Reading an Antibody Interface on KhpA, One Mutant at a Time

The target is KhpA, a small RNA-binding protein from Bacillaceae, shown here as a sequence that may be one domain of it.

Target sequence: MGQTIELVKTLVKALVEHPEEVHVTEQVQEREVRFRLTVHPEDIRHVIGRRGRTIQAIRTVVAAAMASPGMRIHLEVHQREGVEE

The binder is an antibody Fv, a VH and a VL domain, numbered sequentially along each chain.

Starting sequence: VH: EVQLQESGPSLVKPSQTLSLTCSVTGDSISSEYWSWIRKFPGNKLEYMGYIGVDGKTRYHPSLKSRISITRDTSKNQYYLQLNSVTTEDTATYYCASTNLRVWGAGTTVTVSS VL: DIVLTQSPATLSVTPGDSVSLSCRASQSAIFILHWYQQKSHESPRLLIKYADFLESGIPSRFSGSGSGTDFTLSINSVETEDFGMYFCQQNYRFPYTFGGGTKLEIK

This is the structural model for those sequences.
């Protein structure tokens, strides 16, 4: 789903203050696609929205764009990590 | 559906190494971050550390001299080693996904002579 | 480290009561604060993520609010299955930390 991941990237980058920190990966399983969104911690609220309204809207748009009946779509938001100690 | 199950000894002597295994089913461990958390007597929870999708780890600063988190992707398992344990390491140990949405059942480890 | 202080330590209520549980952070966690329930002999269960986002499958009588340093978990009309421990957890700055918990018990 190369077109779908680019849609996710475009939507997320438009919502954040640090678009250069946005990374998206996808994992496709039999009946599930998971998009792992990594963003700057201060931007997580912009992507999630109050009570999750924004991330749910993104999921709805992405689900419509995929048009794949029976496929579950998960959007998981994570802050940027990987700093070693 | 993702499920996690801890396994290992329930009793460890002071100064020895505590070794635990988390067996993961329903997902590949290489596609997620995986954590160890422990709950002390008195209901105090401590986030011990994680291993990421690239195999890199991050450890609680108070533990970093004696903790190791590793994985074996062919067995879909990840592991906790805690060296030089004392009675203060007596706790229930949990494995969990990084977002802490899915937790194992927990395994109680007592450190005693 | 961000220290999370939960109050009260114990809350005794009758089923049907509505309650609020407090979690205060020693430094801002902005809104990256999650709530967990743990019943006797069970592992923790995620209830609320990111301060106010209800986890899928969790009853709507649970809600969360707050940002910065002051956070609240609310349970509207407590049911008998709700008794147990409640923990807040910040995931903003490593090391990630948990609150000391609030025990919700039957009066």
């Amino acid at each position: 789903m190369g077109q779908t991941i680019e849609l996710v990237k475009t939507l997320v980058k438009a919502l954040v203050e640090h678009p250069e920190e946005v990374h998206v990966t996808e994992q496709v399983q039999e009946r599930e696609v998971r998009f792992r969104l990594t963003v700057h911690p201060e931007d997580i609220r912009h992507v999630i929205g109050r009570r999750g309204r924004t991330i749910q809207a993104i999921r709805t748009v992405v689900a419509a764009a995929m048009a794949s009946p029976g496929m579950r779509i998960h959007l998981e938001v994570h802050q940027r990590e990987g700093v070693e100690e | 559906e993702v499920q996690l199950q801890e396994s290992g000894p329930s009793l460890v002597k002071p100064s020895q190494t505590l070794s635990l295994t988390c067996s993961v089913t329903g997902d590949s461990i290489s596609s997620e971050y995986w954590s160890w958390i422990r709950k002390f007597p008195g209901n105090k929870l401590e986030y011990m550390g994680y291993i990421g999708v690239d195999g890199k780890t991050r450890y609680h600063p108070s533990l970093k001299s004696r903790i190791s988190i590793t994985r074996d992707t062919s067995k879909n398992q990840y592991y906790l080693q805690l060296n030089s344990v004392t009675t203060e390491d007596t706790a229930t140990y949990y494995c969990a996904s990084t977002n802490l949405r899915v937790w194992g059942a927990g395994t109680t480890v007592t450190v005693s002579s | 480290d961000i220290v999370l202080t939960q109050s009260p330590a114990t809350l005794s209520v009758t089923p049907g009561d509505s309650v609020s549980l407090s979690c205060r952070a020693s430094q801002s966690a902005i809104f990256i604060l999650h709530w967990y329930q743990q019943k006797s002999h069970e592992s923790p269960r995620l209830l609320i993520k990111y301060a106010d986002f209800l986890e899928s499958g969790i009853p709507s009588r649970f809600s969360g609010s707050g940002s910065g340093t002051d956070f609240t978990l609310s349970i509207n009309s407590v049911e008998t299955e709700d008794f147990g421990m409640y923990f807040c957890q910040q995931n903003y700055r490593f090391p990630y930390t948990f609150g000391g918990g609030t025990k919700l018990e039957i009066k």

The site has three parts. Helices offer a greasy patch, P41, I44, I48 and I55, edged by the basic residues R45, R50 and R51. Strands add Q27, R36 and E76. A tail from H78 to E85 is polar and rich in acid. At the start, VL covers the helices and reaches the tail, while VH touches the strands and the tail. Residues written without VH or VL belong to the target.

Every structure here is computed, and so is every verdict: each binding call is a prediction resting on how a model rates the interface, not a measurement. Each mutant is compared with the baseline, the best design so far.

1. Q: Can I order VL I32→P + VL F53→K without worrying about losing binding? A: No, binding likely drops, and by a lot. In the baseline, I32 in CDR-L1 packs against P41 and I44, and F53 in CDR-L2 covers I48, R51, G52 and I55. The mutant has no reliable predicted pose, so its new contacts can't be read. One plausible reason is that lysine puts a charge where a greasy ring sat, beside arginine. The baseline is unchanged.

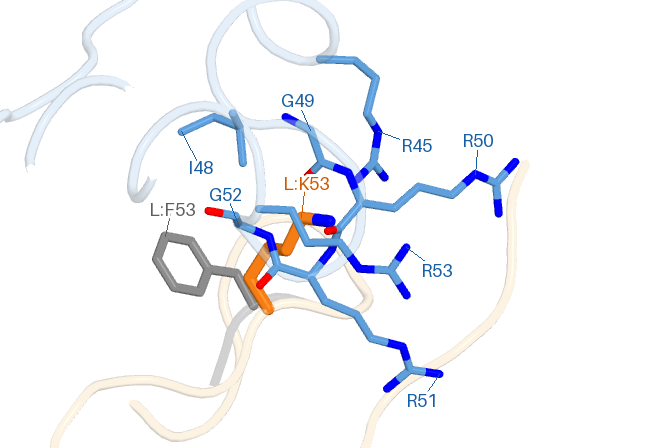
VL F53→K laid onto the earlier pose, near the target's I48, R51 and G52, with the old side chain gray, the new one orange and the target blue. Here and below, any dashes link polar atoms that lie close in one sampled model; the discussion ignores those that don't recur across predictions.

2. Q: How would you describe the impact of VL F31→Y + VL Y50→L on binding? A: Negative, most likely, and strongly so. F31 in CDR-L1 packs on I44 and R45. Y50 in CDR-L2 packs on I44 and I48, and its side chain hydrogen-bonds to the backbone of V77. Leucine cannot make that hydrogen bond, which may contribute, but the model can't settle on a pose and the two replacements aren't separated. The baseline stays put.

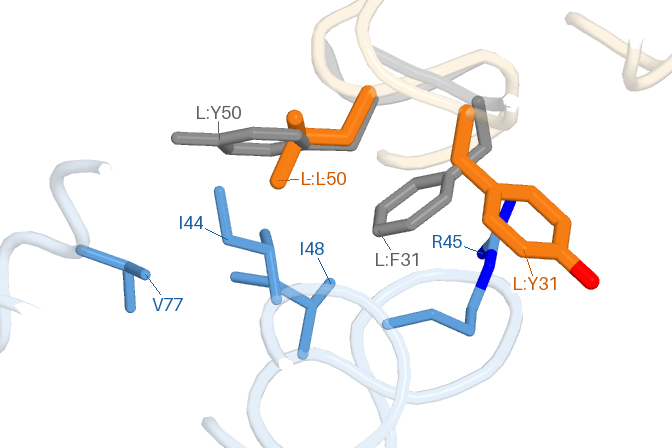
VL F31→Y and VL Y50→L laid onto the earlier pose, near the target's I44, R45, I48 and V77.

3. Q: What's the binding verdict on VH S31→Y + VL Y50→W? A: Unfavorable: much weaker predicted binding. S31 in CDR-H1 has no lasting contact with the target in the baseline, whereas VL Y50 has the packing and hydrogen bond just described. Tryptophan keeps an aromatic ring but is bulkier, so size may be the trouble. With the mutant's pose uncertain, that remains a guess, and the baseline carries on.

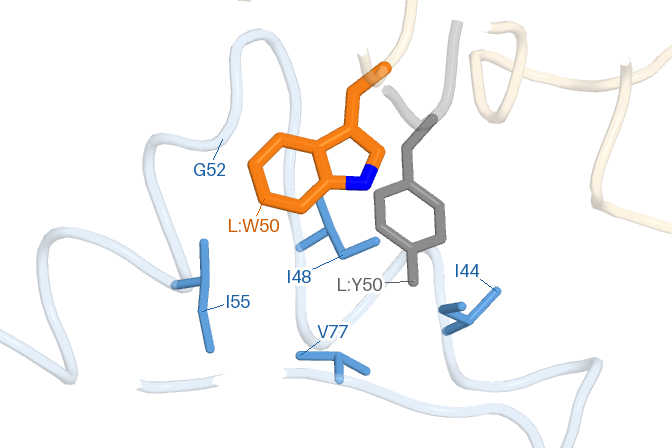
VL Y50→W near the target's I44, I48 and V77.

4. Q: Can I order VL D52→E + VL Y96→R without worrying about losing binding? A: No, binding likely drops sharply. D52 in CDR-L2 forms a salt bridge with R45, and its side chain hydrogen-bonds to the backbone of R51. Y96 in CDR-L3 hydrogen-bonds to Q79 and E81. Glutamate keeps the negative charge but is longer, so the fit around R45 and R51 may be length-sensitive. The predicted pose is too unsure to test this. The baseline is kept.

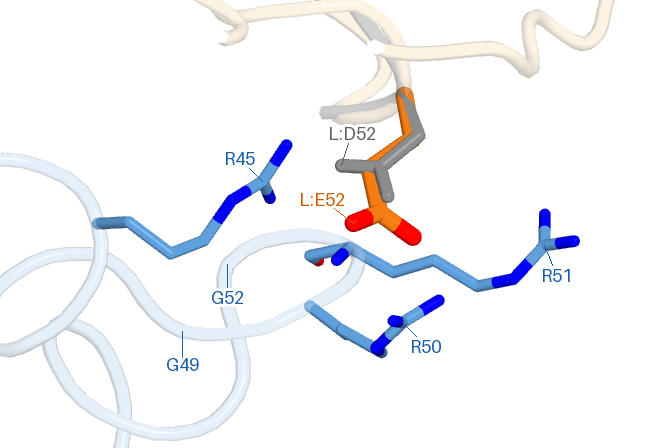
VL D52→E laid onto the earlier pose, near the target's R45, R51 and G52.

5. Q: How would you describe the impact of VL I32→F + VL F53→L on binding? A: Negative, most likely, by a wide margin. I32 packs on P41 and I44, and F53 on I48, R51, G52 and I55. Leucine is still greasy but smaller and not aromatic, so it may cover that patch less well. The mutant's contacts are unresolved, and nothing here shows which replacement does the damage. Neither is carried forward.

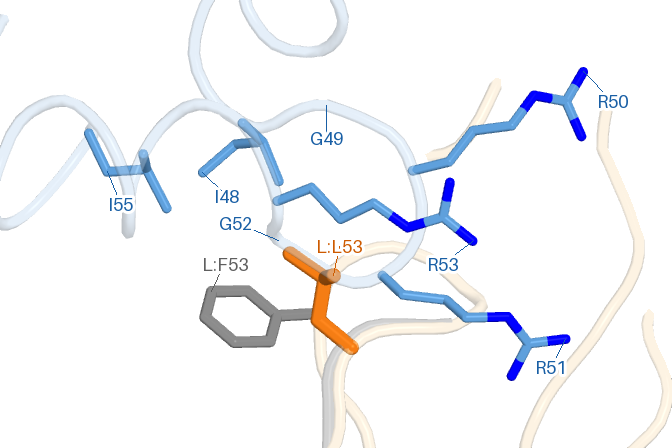
VL F53→L laid onto the earlier pose, near the target's I48, R51, G52 and I55.

6. Q: What's the binding verdict on VL F31→H + VL D52→H? A: Unfavorable: far weaker predicted binding. F31 lies over I44 and R45, while D52 pairs with R45 and R51. The second replacement removes a negative charge beside arginines, which probably costs the salt bridge. The first swaps a greasy ring for a more polar one. No trustworthy pose emerges to apportion the loss, and the baseline holds.

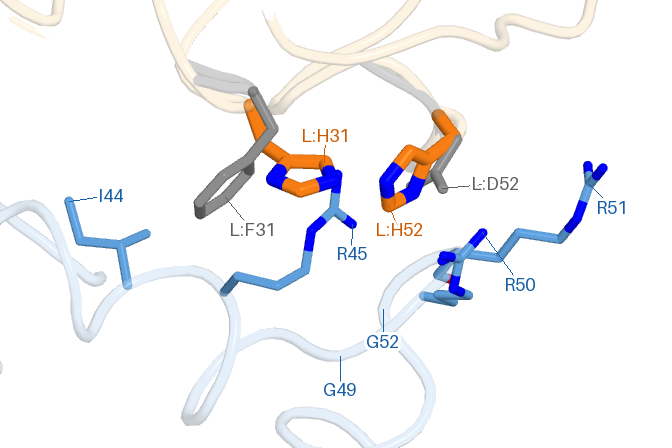
VL F31→H and VL D52→H laid onto the earlier pose, near the target's I44, R45 and R51.

7. Q: Can I order VL F31→W + VL F53→P without worrying about losing binding? A: No, binding likely falls a long way. F31 packs on I44 and R45, F53 on I48, R51, G52 and I55. Proline lacks the aromatic ring that covers the second group, a likely contributor. Tryptophan at 31 is aromatic, so its share is unclear, and the model gives no dependable placement. The baseline does not move.

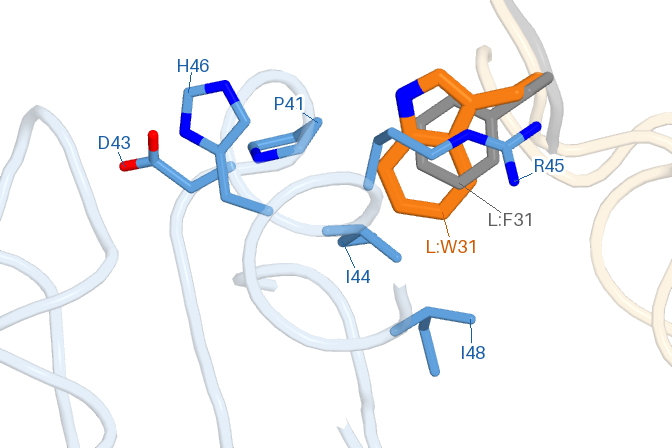
VL F31→W laid onto the earlier pose, near the target's P41, I44, R45 and I48.

8. Q: How would you describe the impact of VL I30→K + VL Y96→K on binding? A: Positive, most likely. I30 in CDR-L1 only grazes P41 and E42, and K30 only grazes E42. At 96 in CDR-L3, hydrogen bonds to Q79 and E81 give way to a salt bridge with E81. Lysine's positive charge suits that acid, a reasonable but unisolated explanation. The gain comes despite lost packing by VH Y50 on E81 and VL Y92 on P41. Both replacements join the baseline.

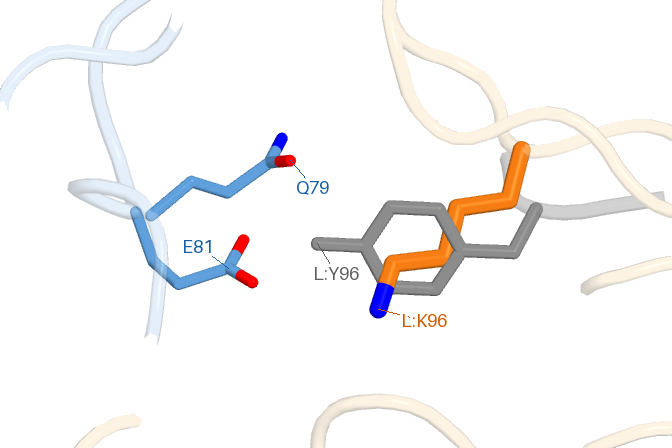
VL Y96→K near the target's Q79 and E81.

9. Q: What's the binding verdict on VH T98→H + VL D52→W? A: Unfavorable: much weaker predicted binding. T98 in CDR-H3 makes only slight contact with H78 and E81. D52 now has salt bridges with both R45 and R50, plus its hydrogen bond to the R51 backbone. Tryptophan has no negative charge to offer those arginines, which likely hurts. The mutant's own pose is not credible enough to show more. The baseline stands.

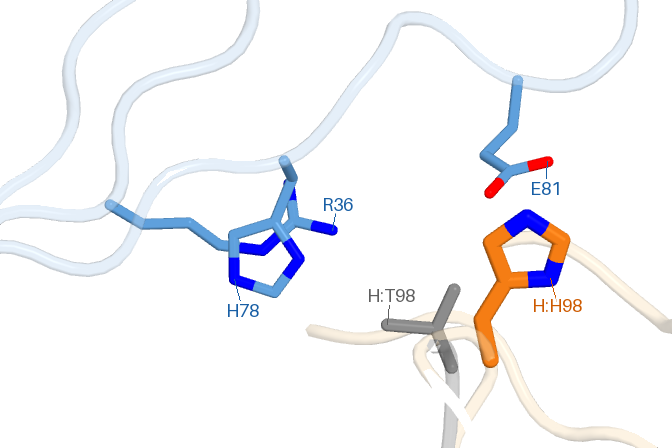
VH T98→H laid onto the earlier pose, near the target's R36, H78 and E81.

10. Q: Can I order VH R101→G + VL I32→F without worrying about losing binding? A: Yes, binding should improve. R101 in CDR-H3 gives up a salt bridge with E76, and G101 has no stable contact. I32, which had been skimming P41 and Q79, becomes F32, packing on I44, Q79 and V83. The larger aromatic surface may help, but the whole pose shifts too. VH E32 trades its R36 salt bridge for a hydrogen bond to H78, VH Y50 packs on E81 and VH N99 on H78. Both replacements are carried forward.

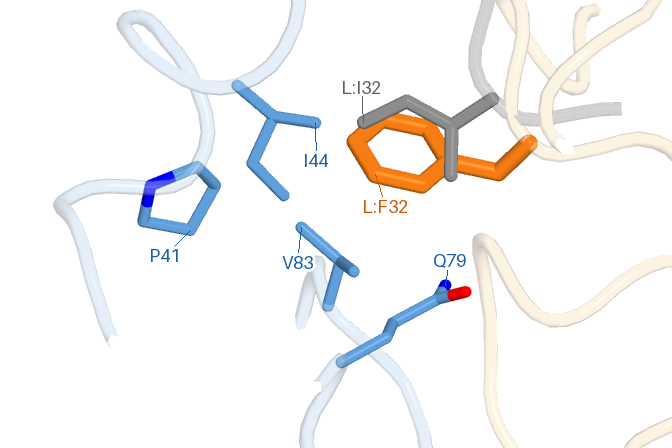
VL I32→F near the target's P41, I44, Q79 and V83.

11. Q: How would you describe the impact of VH Y50→F + VH N99→E on binding? A: Negative, most likely. At 50 in CDR-H2, both tyrosine and phenylalanine pack on E81. At 99 in CDR-H3, asparagine packs on H78 and Q79 and its side chain hydrogen-bonds to the Q79 backbone; glutamate keeps only the H78 packing. Its negative charge also sits near E81, a likely penalty. VH E32 regains its salt bridge with R36, yet the mutant still ranks lower. The baseline is retained.

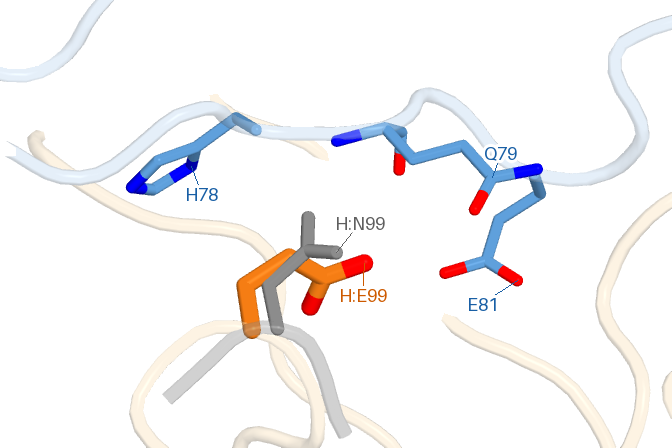
VH N99→E near the target's H78, Q79 and E81.

12. Q: What's the binding verdict on VH E32→D + VL Y92→R? A: Favorable: much stronger predicted binding. In CDR-H1, E32's hydrogen bond to H78 shrinks to a light touch from D32. In CDR-L3, residue 92 keeps its backbone pairing with V83 and E84 and its packing on E84, while arginine adds a salt bridge with E84. That opposite-charge match may explain part of the gain. VH S31 and S35 also gain hydrogen bonds to R36 and E81, though VL D52 loses its R50 salt bridge. Both replacements enter the baseline.

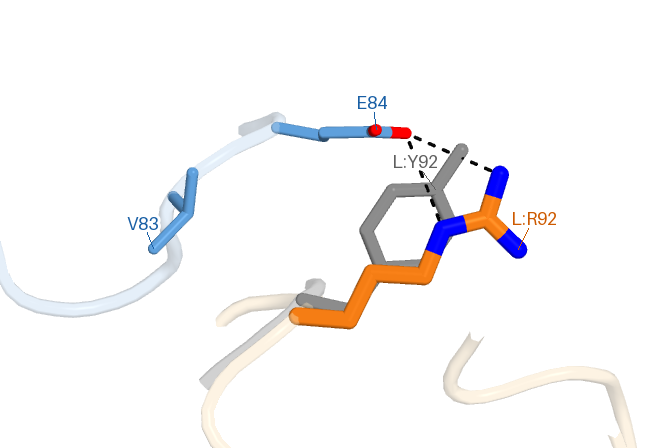
VL Y92→R near the target's V83 and E84.

13. Q: Can I order VH N99→S + VL N91→M without worrying about losing binding? A: No, binding likely drops a great deal. VH N99 hydrogen-bonds to H78 and Q79; S99 only packs on H78. VL N91 in CDR-L3 hydrogen-bonds to Q79, R80, G82 and V83; M91 keeps one backbone hydrogen bond, to Q79. Methionine's side chain is a poor hydrogen-bonding partner, a probable factor. VH D27, S31 and S35 lose hydrogen bonds as well. The baseline remains.

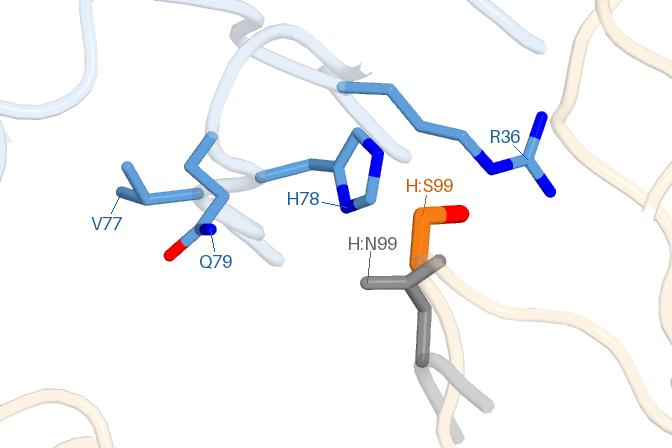
VH N99→S near the target's H78 and Q79.

14. Q: How would you describe the impact of VH D32→G + VL R92→K on binding? A: Negative, most likely. D32 was barely in contact with H78, and G32 has no firm contact. R92 loses its backbone pairing with V83 and E84, its packing and its salt bridge, and K92 holds nothing steadily. Lysine is also positive, so charge alone seems insufficient here. VH Y33 gains contact with E81, but VH D27, S31 and S35 lose hydrogen bonds. The baseline is not replaced.

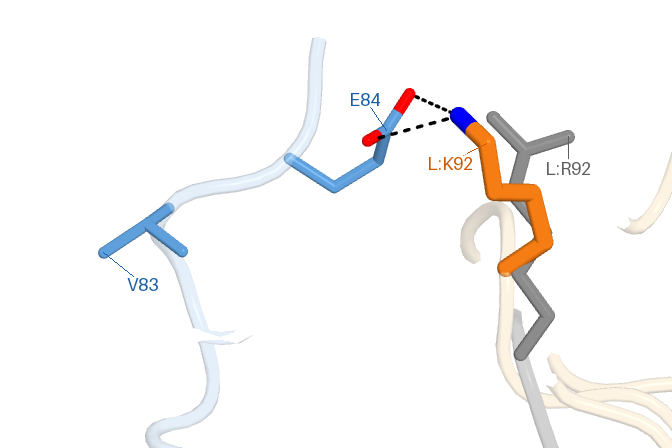
VL R92→K near the target's V83 and E84.

15. Q: What's the binding verdict on VH S31→Q + VL D52→L? A: Unfavorable: far weaker predicted binding. S31 now hydrogen-bonds to R36 through both backbone and side chain. D52 has its salt bridge with R45 and hydrogen bond to the R51 backbone. Leucine can supply neither, a likely cost. Glutamine is polar but larger, and its effect can't be separated because the pose is poorly defined. The baseline persists.

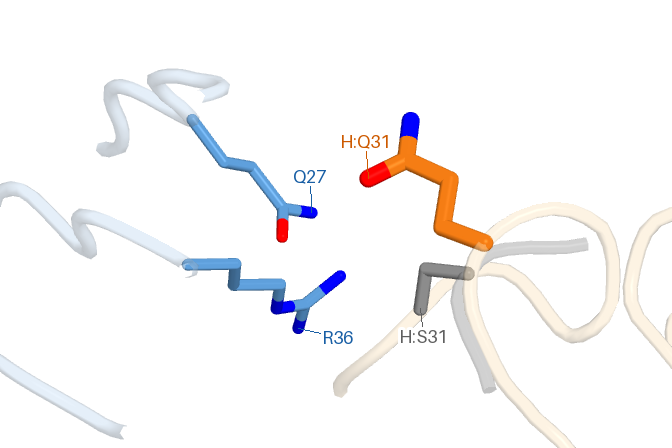
VH S31→Q laid onto the earlier pose, near the target's Q27 and R36.

16. Q: Can I order VH Y50→N + VH N99→I without worrying about losing binding? A: No, binding likely drops substantially. Y50 packs on E81, which N50 hardly reaches. N99 loses its hydrogen bonds to H78 and Q79, and I99 keeps only packing on H78. Isoleucine's greasy side chain cannot replace those polar links, which fits the decline. VH Y33 and T98 pick up contacts, while VH D27 and S35 lose hydrogen bonds. Neither replacement is adopted.

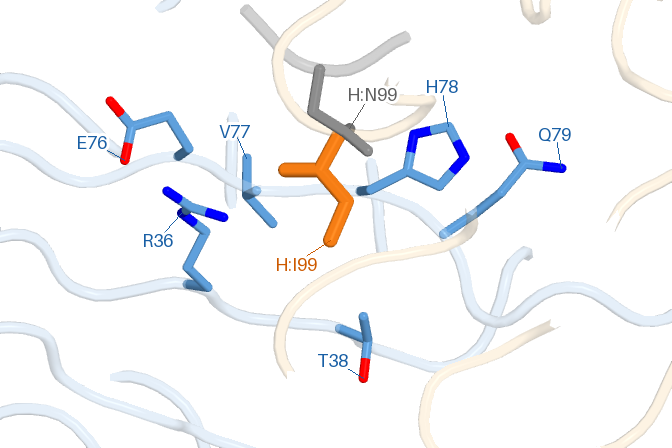
VH N99→I near the target's H78 and Q79.

The overall best is therefore the mutant from question 12, predicted to bind far better than the start. It carries VH E32→D and R101→G, with VL I30→K, I32→F, Y92→R and Y96→K.

Best sequence: VH: EVQLQESGPSLVKPSQTLSLTCSVTGDSISSDYWSWIRKFPGNKLEYMGYIGVDGKTRYHPSLKSRISITRDTSKNQYYLQLNSVTTEDTATYYCASTNLGVWGAGTTVTVSS VL: DIVLTQSPATLSVTPGDSVSLSCRASQSAKFFLHWYQQKSHESPRLLIKYADFLESGIPSRFSGSGSGTDFTLSINSVETEDFGMYFCQQNRRFPKTFGGGTKLEIK

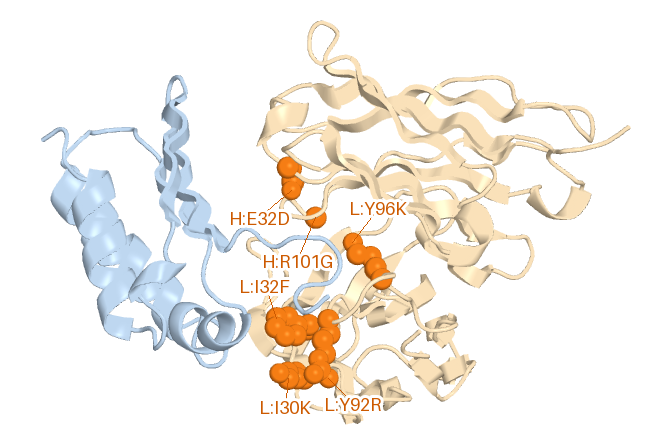
The whole complex, target pale blue and binder pale orange, with side chains that differ from the start as orange spheres.

What does this target want from a binder? On the helices, the predictions favor aromatic cover from VL F31, Y50 and F53. Lysine, leucine and proline at 53 all appear in much weaker mutants, though always with a partner. VL F32 fits the best design, yet it failed beside F53→L, so its value may depend on its neighbors. Next to R45 and R51, aspartate at VL 52 is favored: glutamate, histidine, tryptophan and leucine all accompany large losses.

The acidic tail favors positive charge in the right place. In the best model, VL K30 and R92 pair with E84, K96 with E81, and VH R58 with E85. Charge is not enough, since lysine at VL 92 loses its contacts. Arginine at VL 96 failed alongside D52→E, so that position remains open.

Polar side chains matter around H78 and Q79. VH N99 and VL N91 both hydrogen-bond there, and serine, isoleucine or glutamate at VH 99 give weaker predictions in their pairs. VH S31 is best left small, and VH Y50 aromatic, though phenylalanine there also came in a weaker mutant. The pattern to avoid is greasy or negative replacements among these polar contacts, and lost negative charge beside the arginines.